# Mutating a minibinder against a Guillardia theta peptidylprolyl isomerase

The target is a peptidylprolyl isomerase from Guillardia theta.

Target sequence: MVVEDMKVGEGKTAESQDTVTMKYVGRLEDGTQFDASSRFKFTIDAGEVIKGWDRGVKGMKKGGKRKLTIPPKLGYGKRGSPPEIPPNSTLIFEVELLSIS

Starting binder: QLTLKELLAISKMEFPRLRSLYQRAKEEGNEDAADKAVEKAKENPGAKGLAAAYELIKANPELFKEFVDILSRPDSTAGDFKDLAKKAYELAQ

The two are predicted to dock like this:
């Protein structure tokens, strides 16, 4: 899994069991967008998101932006999530941490 | 009323979260676990279609059983939910 800080945020660090609000765009390796949200709230390490997100969002600070390159085993695996995400897909997310509640 | 397209507009991230919220509500002993899971999920703006679809699903006991089965399987996908939501929409027409 590749984690690239595009912008480092300030203040509190997102940790396990924090509830965070994110903005994101998700793409396949070929650039096809499969998902996006301007405001998505979830709890870190609570099984609410793919494993790559729990790992990649942890450590972000408010206002931070990351590019996450997530291998299939930390994403949707061999099954994918048809029809948008084929089997064995590498996922590229651009994420922004909007707030920690 | 939402269109079929709007009702099926659930993000890939919103469905796994819904499933997790349901399982947690069940583990806490909530008899209305599906209602509680959807109520929490719809706090996200991307879950408007999910909430609307749930109202159609909830109105039909057989579709509601299907919904619970989908949420109870660890390998279920947003596609499984979209197929059920489409069925619910078509029956409501």
């Amino acid at each position: 899994m590749v984690v690239e800080d595009m912008k480092v945020g300030e203040g509190k660090t997102a940790e396990s069991q924090d509830t965070v609000t994110m903005k994101y765009v998700g793409r396949l390796e070929d650039g096809t967008q499969f998902d996006a949200s301007s405001r998505f709230k979830f709890t870190i390490d609570a099984g609410e998101v793919i494993k790559g997100w729990d790992r990649g969002v942890k450590g972000m600070k408010k206002g931070g932006k990351r590019k996450l390159t997530i291998p299939p085993k930390l994403g949707y695996g061999k099954r994918g999530s048809p029809p948008e995400i084929p089997p064995n897909s590498t996922l590229i997310f651009e994420v922004e941490l909007l707030s920690i509640s | 009323q939402l269109t079929l397209k709007e009702l099926l507009a659930i993000s890939k991230m919103e469905f796994p979260r819904l499933r997790s919220l349901y399982q947690r509500a069940k583990e806490e002993g909530n008899e209305d676990a599906a209602d509680k899971a959807v109520e929490k999920a719809k706090e996200n703006p991307g879950a408007k279609g999910l909430a609307a679809a749930y109202e159609l699903i909830k109105a039909n006991p057989e579709l509601f059983k299907e919904f619970v089965d989908i949420l109870s399987r660890p390998d279920s996908t947003a596609g499984d939910f979209k197929d059920l939501a489409k069925k619910a929409y078509e029956l409501a027409q």

Every structure here, and every gain, loss or lack of change in binding, is a computational estimate rather than a measurement.

## R to V at position 17

Q: The template, meaning the best design so far, is initially the starting binder. Its R17, in helix 2, packs against target F40 and E48, hydrogen-bonds to the backbones of K41 and E48, and forms a salt bridge with E48. What does valine do here?

A: Predicted binding is weaker, and the template stays. The variant has no reliable pose from which to read contacts. Valine's branching close to the backbone may suit this helix poorly.

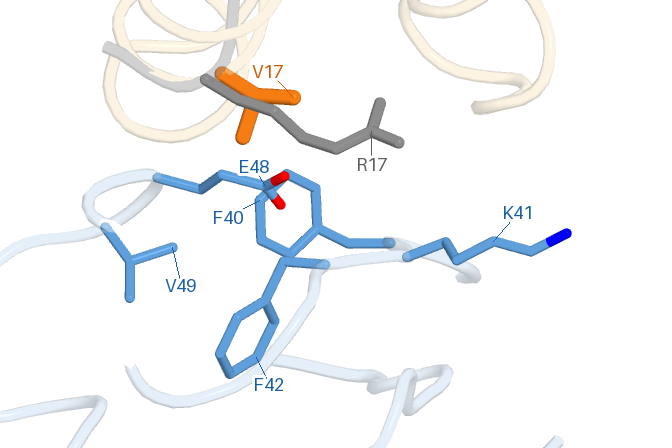
R to V at position 17 near target F40, K41 and E48, with the old side chain gray, the new one orange and target residues blue. Each close-up shows one of several predicted models, with close polar atoms joined by dashes; the discussion ignores those that don't recur across predictions.

## R to Q at position 17

Q: What if binder R17, lying against target F40 and E48, becomes a polar but uncharged glutamine?

A: Predicted binding is much weaker, so arginine remains. The variant cannot be placed on the target with confidence, leaving the cause unclear.

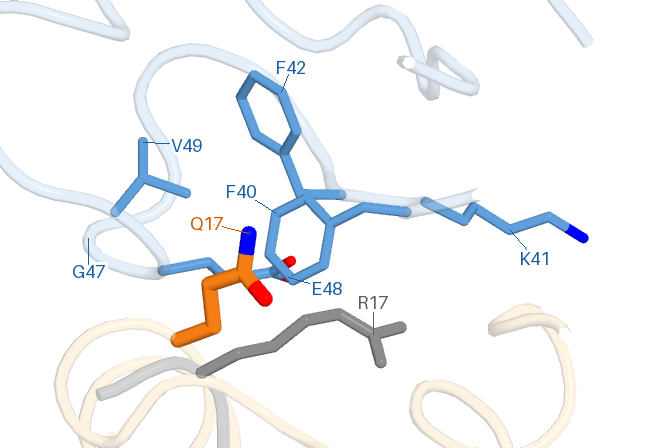
R to Q at position 17, laid onto the earlier design's pose, near target F40, K41 and E48.

## K to P at position 12

Q: Binder K12, at the start of helix 2, touches target D35, S81, E84 and I85. It hydrogen-bonds to S81, pairs with E84, and bonds through its backbone to D35 and Y76. How does proline compare?

A: Predicted binding is much stronger, and this variant becomes the template. P12 packs against target D35, Y76, E84 and I85, keeping the backbone bond to Y76 but none of the other polar links. Binder S11 now bonds to D35, while binder M13 loses its bond there and reaches target F93. The rigid ring probably fits this surface and steadies the helix start, where proline is well tolerated.

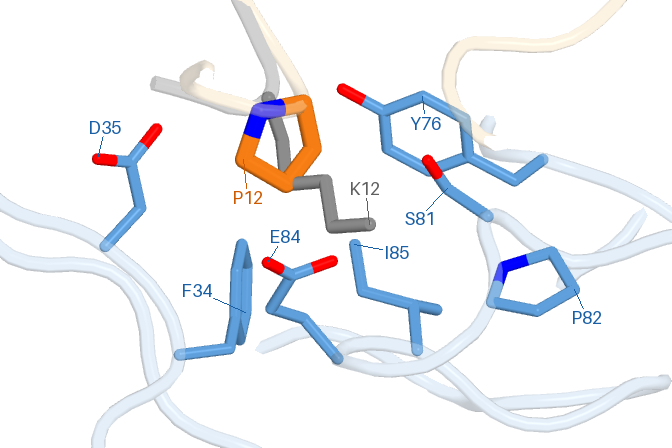
K to P at position 12, with target D35, Y76, S81, E84 and I85.

## P to I at position 16

Q: Binder P16, further into helix 2, only grazes target G47, E48 and Y76. What follows from isoleucine?

A: The mutation gives stronger predicted binding and joins the template. I16 rests on target V49 and Y76. Binder M13 regains its backbone bond to D35 and touches I50 instead of Y24, while P12 gains contact with S81 and loses its bond to Y76. Isoleucine likely covers the hydrophobic patch better, and it restores a backbone NH to the helix.

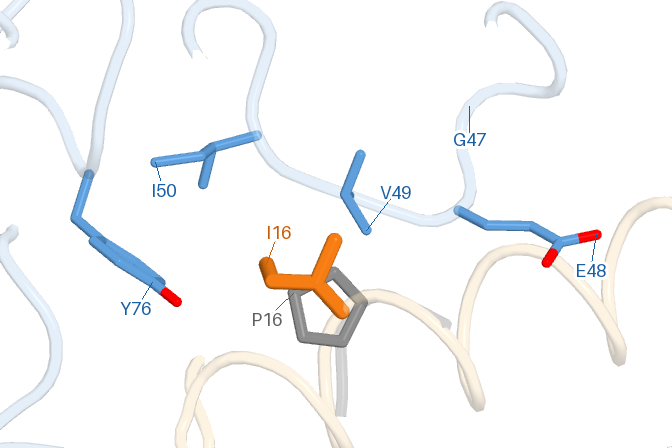
P to I at position 16, with target E48, V49, I50 and Y76.

## R to E at position 17

Q: Binder R17 still packs on target F40 and pairs with E48. What happens when its charge is reversed?

A: Predicted binding becomes much weaker, and the mutation is dropped. E17 keeps the F40 contact and the backbone bond to E48, but loses the salt bridge and the bond to K41. Its negative charge sits close to that of target E48, so repulsion is a likely cause.

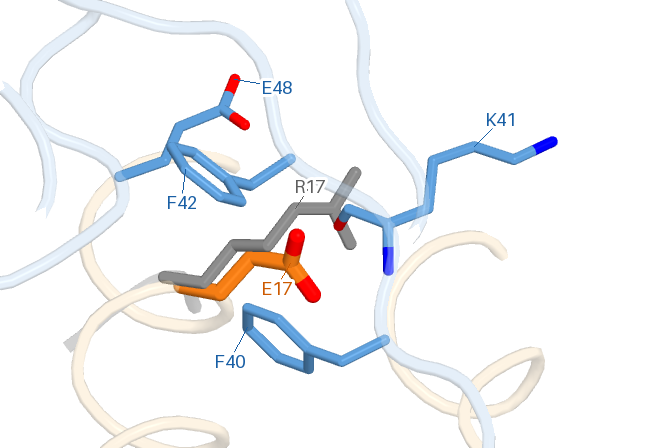
R to E at position 17, with target F40, K41, F42 and E48.

## S to N at position 20, R to Q at 24, E to D at 43, D to Y at 80

Q: In helix 2, binder S20 bonds to the target backbone at A46 and G47, R24 bonds to it at A46, and both touch E48, R24 through a salt bridge. Binder E43 skims target K41, and D80 has no lasting contact. How do these mutations fare together?

A: The variant has weaker predicted binding and is set aside. N20 bonds to the backbone of target G47 and E48, and Q24 keeps the A46 bond without the salt bridge. D43 and Y80 add no contacts. Losing the charge pair may matter, but no single mutation can be blamed.

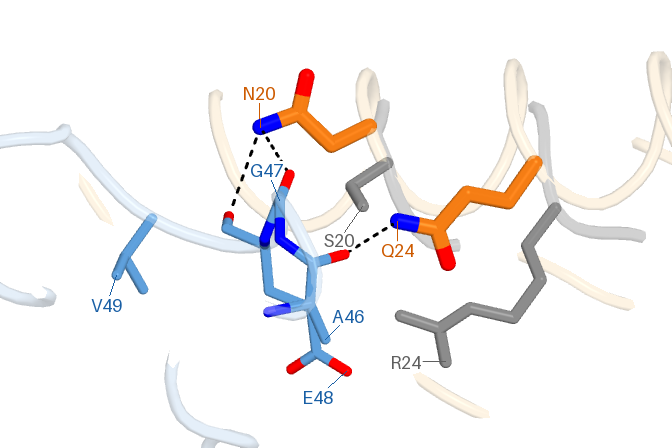
S to N at position 20 and R to Q at position 24, with target A46, G47 and E48.

## S to A at position 76

Q: Binder S76 lies in a loop with no steady hold on the target. Does removing its hydroxyl matter?

A: Predicted binding is essentially unchanged, and serine stays. A76 also makes no steady contact. A backbone bond appears between binder G79 and target P82, without evident benefit.

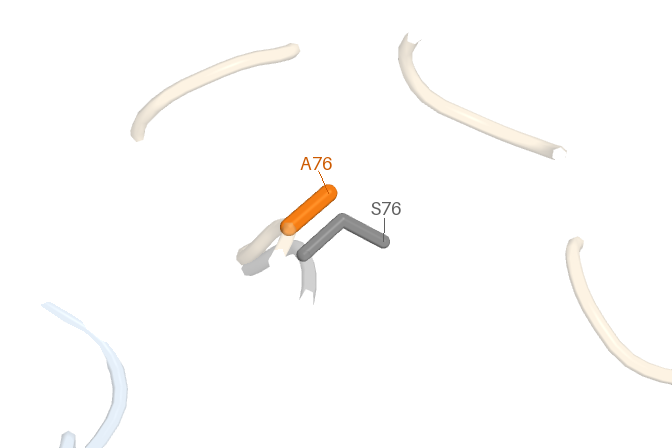
S to A at position 76, with no target residue near enough to draw.

## L to M at position 8, A to M at 41, P to A at 45, K to E at 48

Q: Binder L8, A41 and K48, in helices 1, 3 and 4, make no steady target contact, while the loop residue P45 leans on target R39. What comes of changing all four?

A: Predicted binding is stronger, and the whole set enters the template. A45 still packs on target R39 and adds a backbone-to-backbone hydrogen bond with it. Binder E43 also bonds to R39 and packs on K41, though binder D75 loses its polar links to target R79. The other new side chains stay off the interface. Alanine's backbone NH, which proline lacks, could explain the gain, but that mutation is not tested alone.

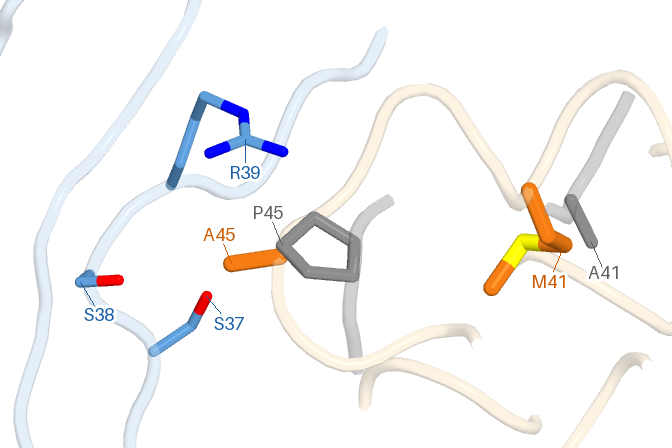
P to A at position 45 and A to M at position 41, with target S37, S38 and R39.

## M to L at position 13, I to D at 16, E to K at 43, A to L at 45

Q: Binder M13 nestles among target F40, V49, I50, W53 and F93, with backbone bonds to D35 and Y76. Binder I16 covers target V49 and Y76, while E43 and A45 bond to target R39. What is the combined effect?

A: Much weaker binding is predicted, so the template holds. L13 remains in the pocket but loses its backbone bonds. D16 hydrogen-bonds to target Y76 and leaves V49, K43 loses steady contact, and L45 touches R39 without bonding. A charge on the hydrophobic patch and the lost backbone bonds are plausible causes that cannot be separated.

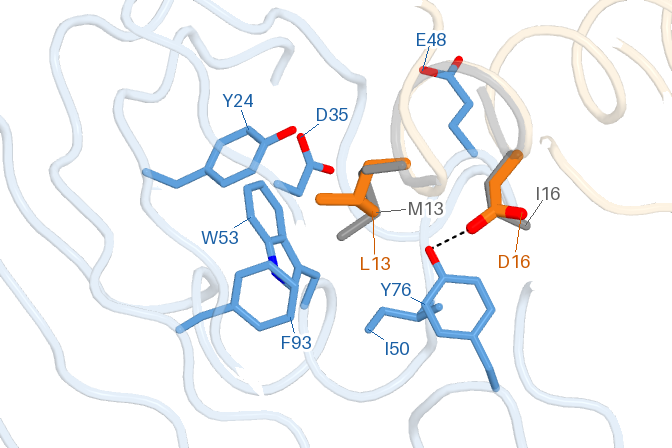
M to L at position 13 and I to D at position 16, with target Y24, D35, I50, W53, Y76 and F93.

## R to K at position 24

Q: Binder R24 packs and pairs with target E48 and bonds to the backbone of A46. Can lysine stand in?

A: There is little change in predicted binding, and the template keeps arginine. K24 retains only the salt bridge, suggesting that the packing and the A46 bond are dispensable.

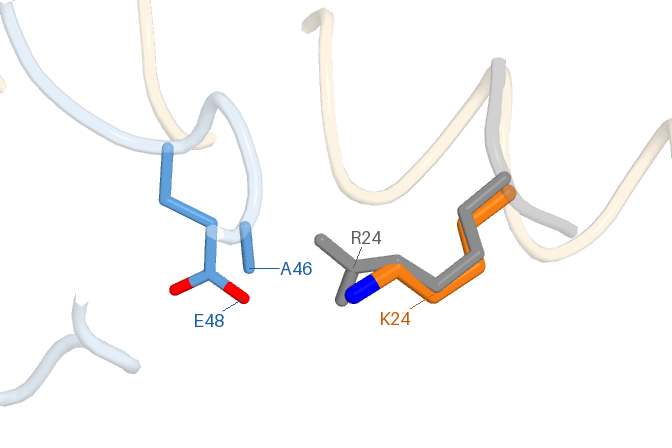
R to K at position 24, with target A46 and E48.

## E to Q at position 43

Q: Binder E43, in helix 3, bonds through its backbone to target R39 and packs on K41. What does its neutral counterpart do?

A: Predicted binding holds about level, and the mutation is not adopted. Q43 makes the same contacts, which apparently need no negative charge.

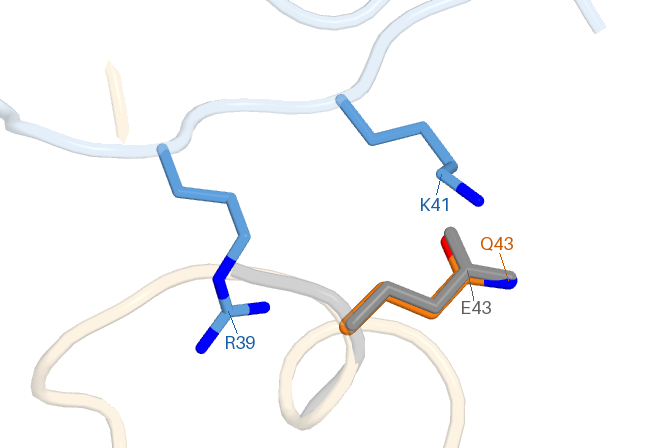
E to Q at position 43, with target R39 and K41.

## N to Y at position 44

Q: The binder's loop residue N44 packs on target F40 and hydrogen-bonds to the backbone of K41. How does an aromatic ring fare?

A: Tyrosine makes predicted binding much weaker and is discarded. Y44 merely rests against target K41, and binder E43 and A45 both lose their bonds to R39. The bulky ring probably shifts the whole segment out of position.

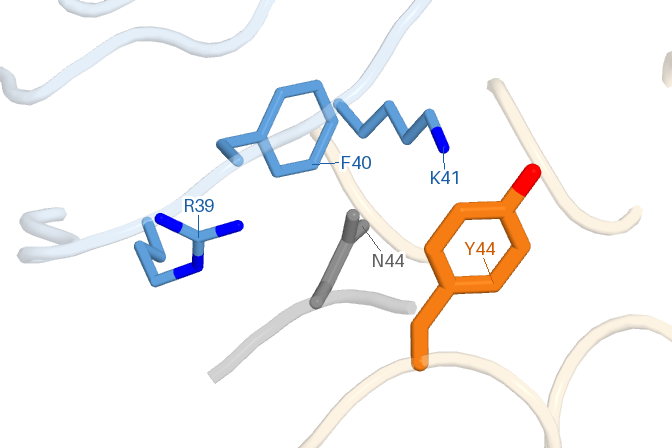
N to Y at position 44, with target R39, F40 and K41.

## I to Y at position 10, L to Y at 21, P to Q at 74, G to R at 79

Q: These binder residues lie on the fringe: I10 brushes target E84, L21 brushes E48, P74 is near R79, and G79 is near P82 and P83. What do larger side chains bring?

A: Predicted binding ends up much weaker, and none is kept. Y21 packs on target E48 and the new arginine on target P82, while Y10 and Q74 make little or no contact. Binder R17 loses its salt bridge and its contact with target F42, and E43 loses its bond to R39. The added bulk may disturb the fit, though the responsible mutation is unknown.

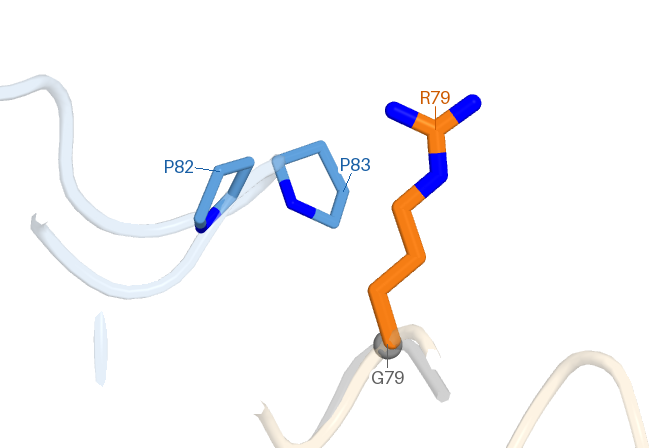
G to R at position 79, with target P82 and P83.

## R to A at position 17

Q: Binder R17 now packs on target F40, F42 and E48, with its salt bridge and backbone links in place. What if it is trimmed to alanine?

A: Predicted binding is about the same, and arginine is retained. A17 keeps only the F40 contact and the backbone bond to E48, while binder E43 gains a salt bridge with target K41. Arginine's own salt bridge therefore seems inessential in this template. The losses with valine, glutamine and glutamate may reflect drawbacks of those side chains, or the earlier templates that carried them.

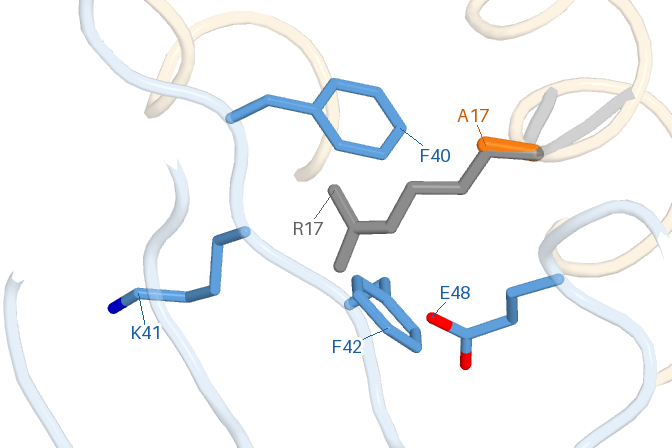
R to A at position 17, with target F40, K41, F42 and E48.

## I to Q at position 16, R to Q at 17, S to V at 20, A to P at 45

Q: Binder I16 covers target V49 and Y76, R17 pairs with E48, S20 bonds to the G47 backbone, and A45 bonds to the R39 backbone. How does this combination perform?

A: The prediction is for much weaker binding, leaving the template as it is. Q16 bonds to the backbone of target V49 but leaves Y76, and Q17 bonds to K41 and E48 without a salt bridge. V20 and P45 pack without hydrogen bonds, and binder E43 lets go of target R39 and K41. The mutations at 17 and 45 echo earlier unfavorable choices, but their shares are unknown.

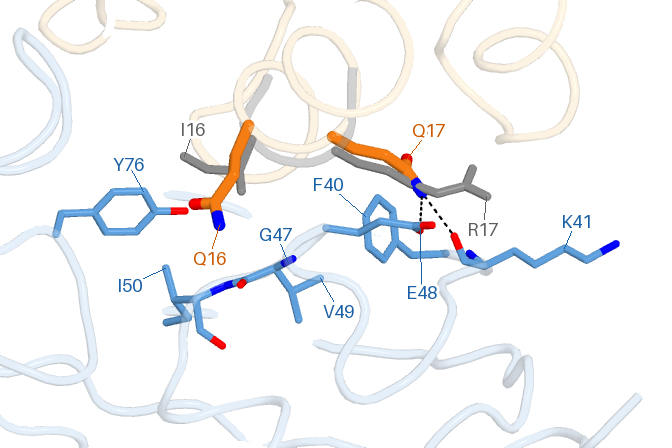
R to Q at position 17 and I to Q at position 16, with target F40, K41, E48, V49 and Y76.

## L to K at position 21

Q: Binder L21, in helix 2, makes only glancing contact with target E48. What does a positive charge do here?

A: Weaker binding is predicted, so leucine stays. K21 forms a salt bridge with target E48, but binder R24 loses its own and R17 slips off F42. Binder D75 regains its pairing with target R79. The lysine probably competes for a glutamate that already has partners.

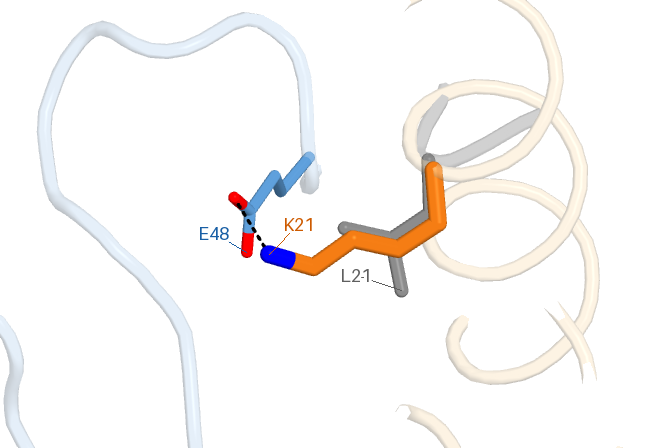
L to K at position 21, with target E48.

## D to H at position 75

Q: Binder D75, in a loop, lies against target R79. How does histidine compare?

A: Predicted binding hardly moves, and the template is unaltered. H75 keeps the packing and adds a hydrogen bond to target R79, which may be too exposed to water to count for much.

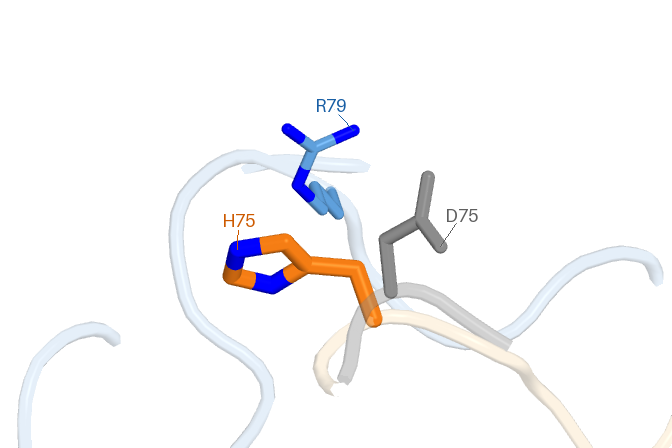
D to H at position 75, with target R79.

## N to Q at position 44

Q: Binder N44 touches target F40 and bonds to the K41 backbone. What happens when its amide sits one carbon further out?

A: The result is weaker predicted binding, and asparagine remains. Q44 keeps both contacts and also packs on target K41, but binder E43 stops packing on K41 and A45 on R39. As with tyrosine, a larger residue seems to displace its neighbors.

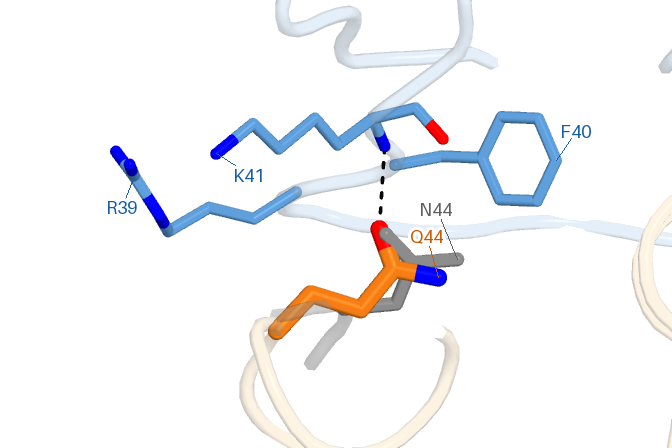
N to Q at position 44, with target R39, F40 and K41.

## P to N at position 74

Q: Binder P74, in a loop, scarcely reaches target R79. Does asparagine make a difference?

A: No clear change in predicted binding follows, so proline stays. N74 has no steady contact, suggesting that this position contributes little.

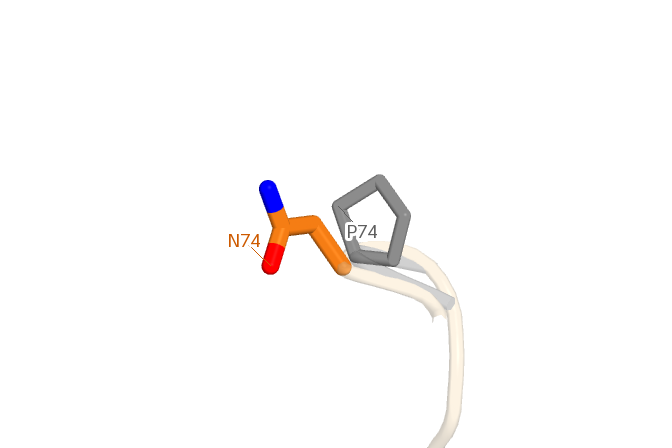
P to N at position 74, with no target residue near enough to draw.

## The best design and what the target wants

The best design carries L to M at position 8, K to P at 12, P to I at 16, A to M at 41, P to A at 45 and K to E at 48. Its modelled interface is confident, and its predicted binding is much stronger than the starting binder's.

Final binder: QLTLKELMAISPMEFIRLRSLYQRAKEEGNEDAADKAVEKMKENAGAEGLAAAYELIKANPELFKEFVDILSRPDSTAGDFKDLAKKAYELAQ

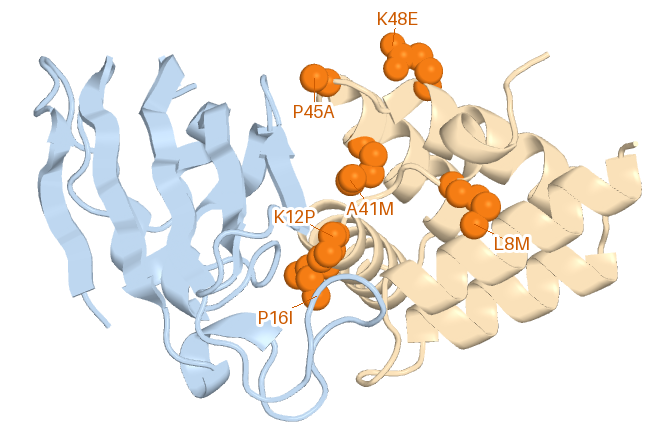
The final complex, with the target pale blue, the binder pale orange and side chains that differ from the start as orange spheres.

The predictions favor a hydrophobic center on binder helix 2: proline at 12 against target Y76 and I85, and isoleucine at 16 over V49 and Y76. Between them, M13 fills the pocket of target F40, V49, I50, W53 and F93, though it is never varied alone.

Near target E48, they favor arginine or alanine at binder position 17 over valine, glutamine or glutamate, and accept arginine or lysine at 24. Along target R39 to K41, they favor a compact asparagine at 44 and, less certainly, alanine at 45, whose backbone can bond to R39. Binder positions 74 to 76 tolerate the mutations tried.

The predictions argue against a negative charge at 17, an extra lysine at 21 and larger residues at 44. Variants with a polar residue at 16 also fare poorly, though always alongside other mutations.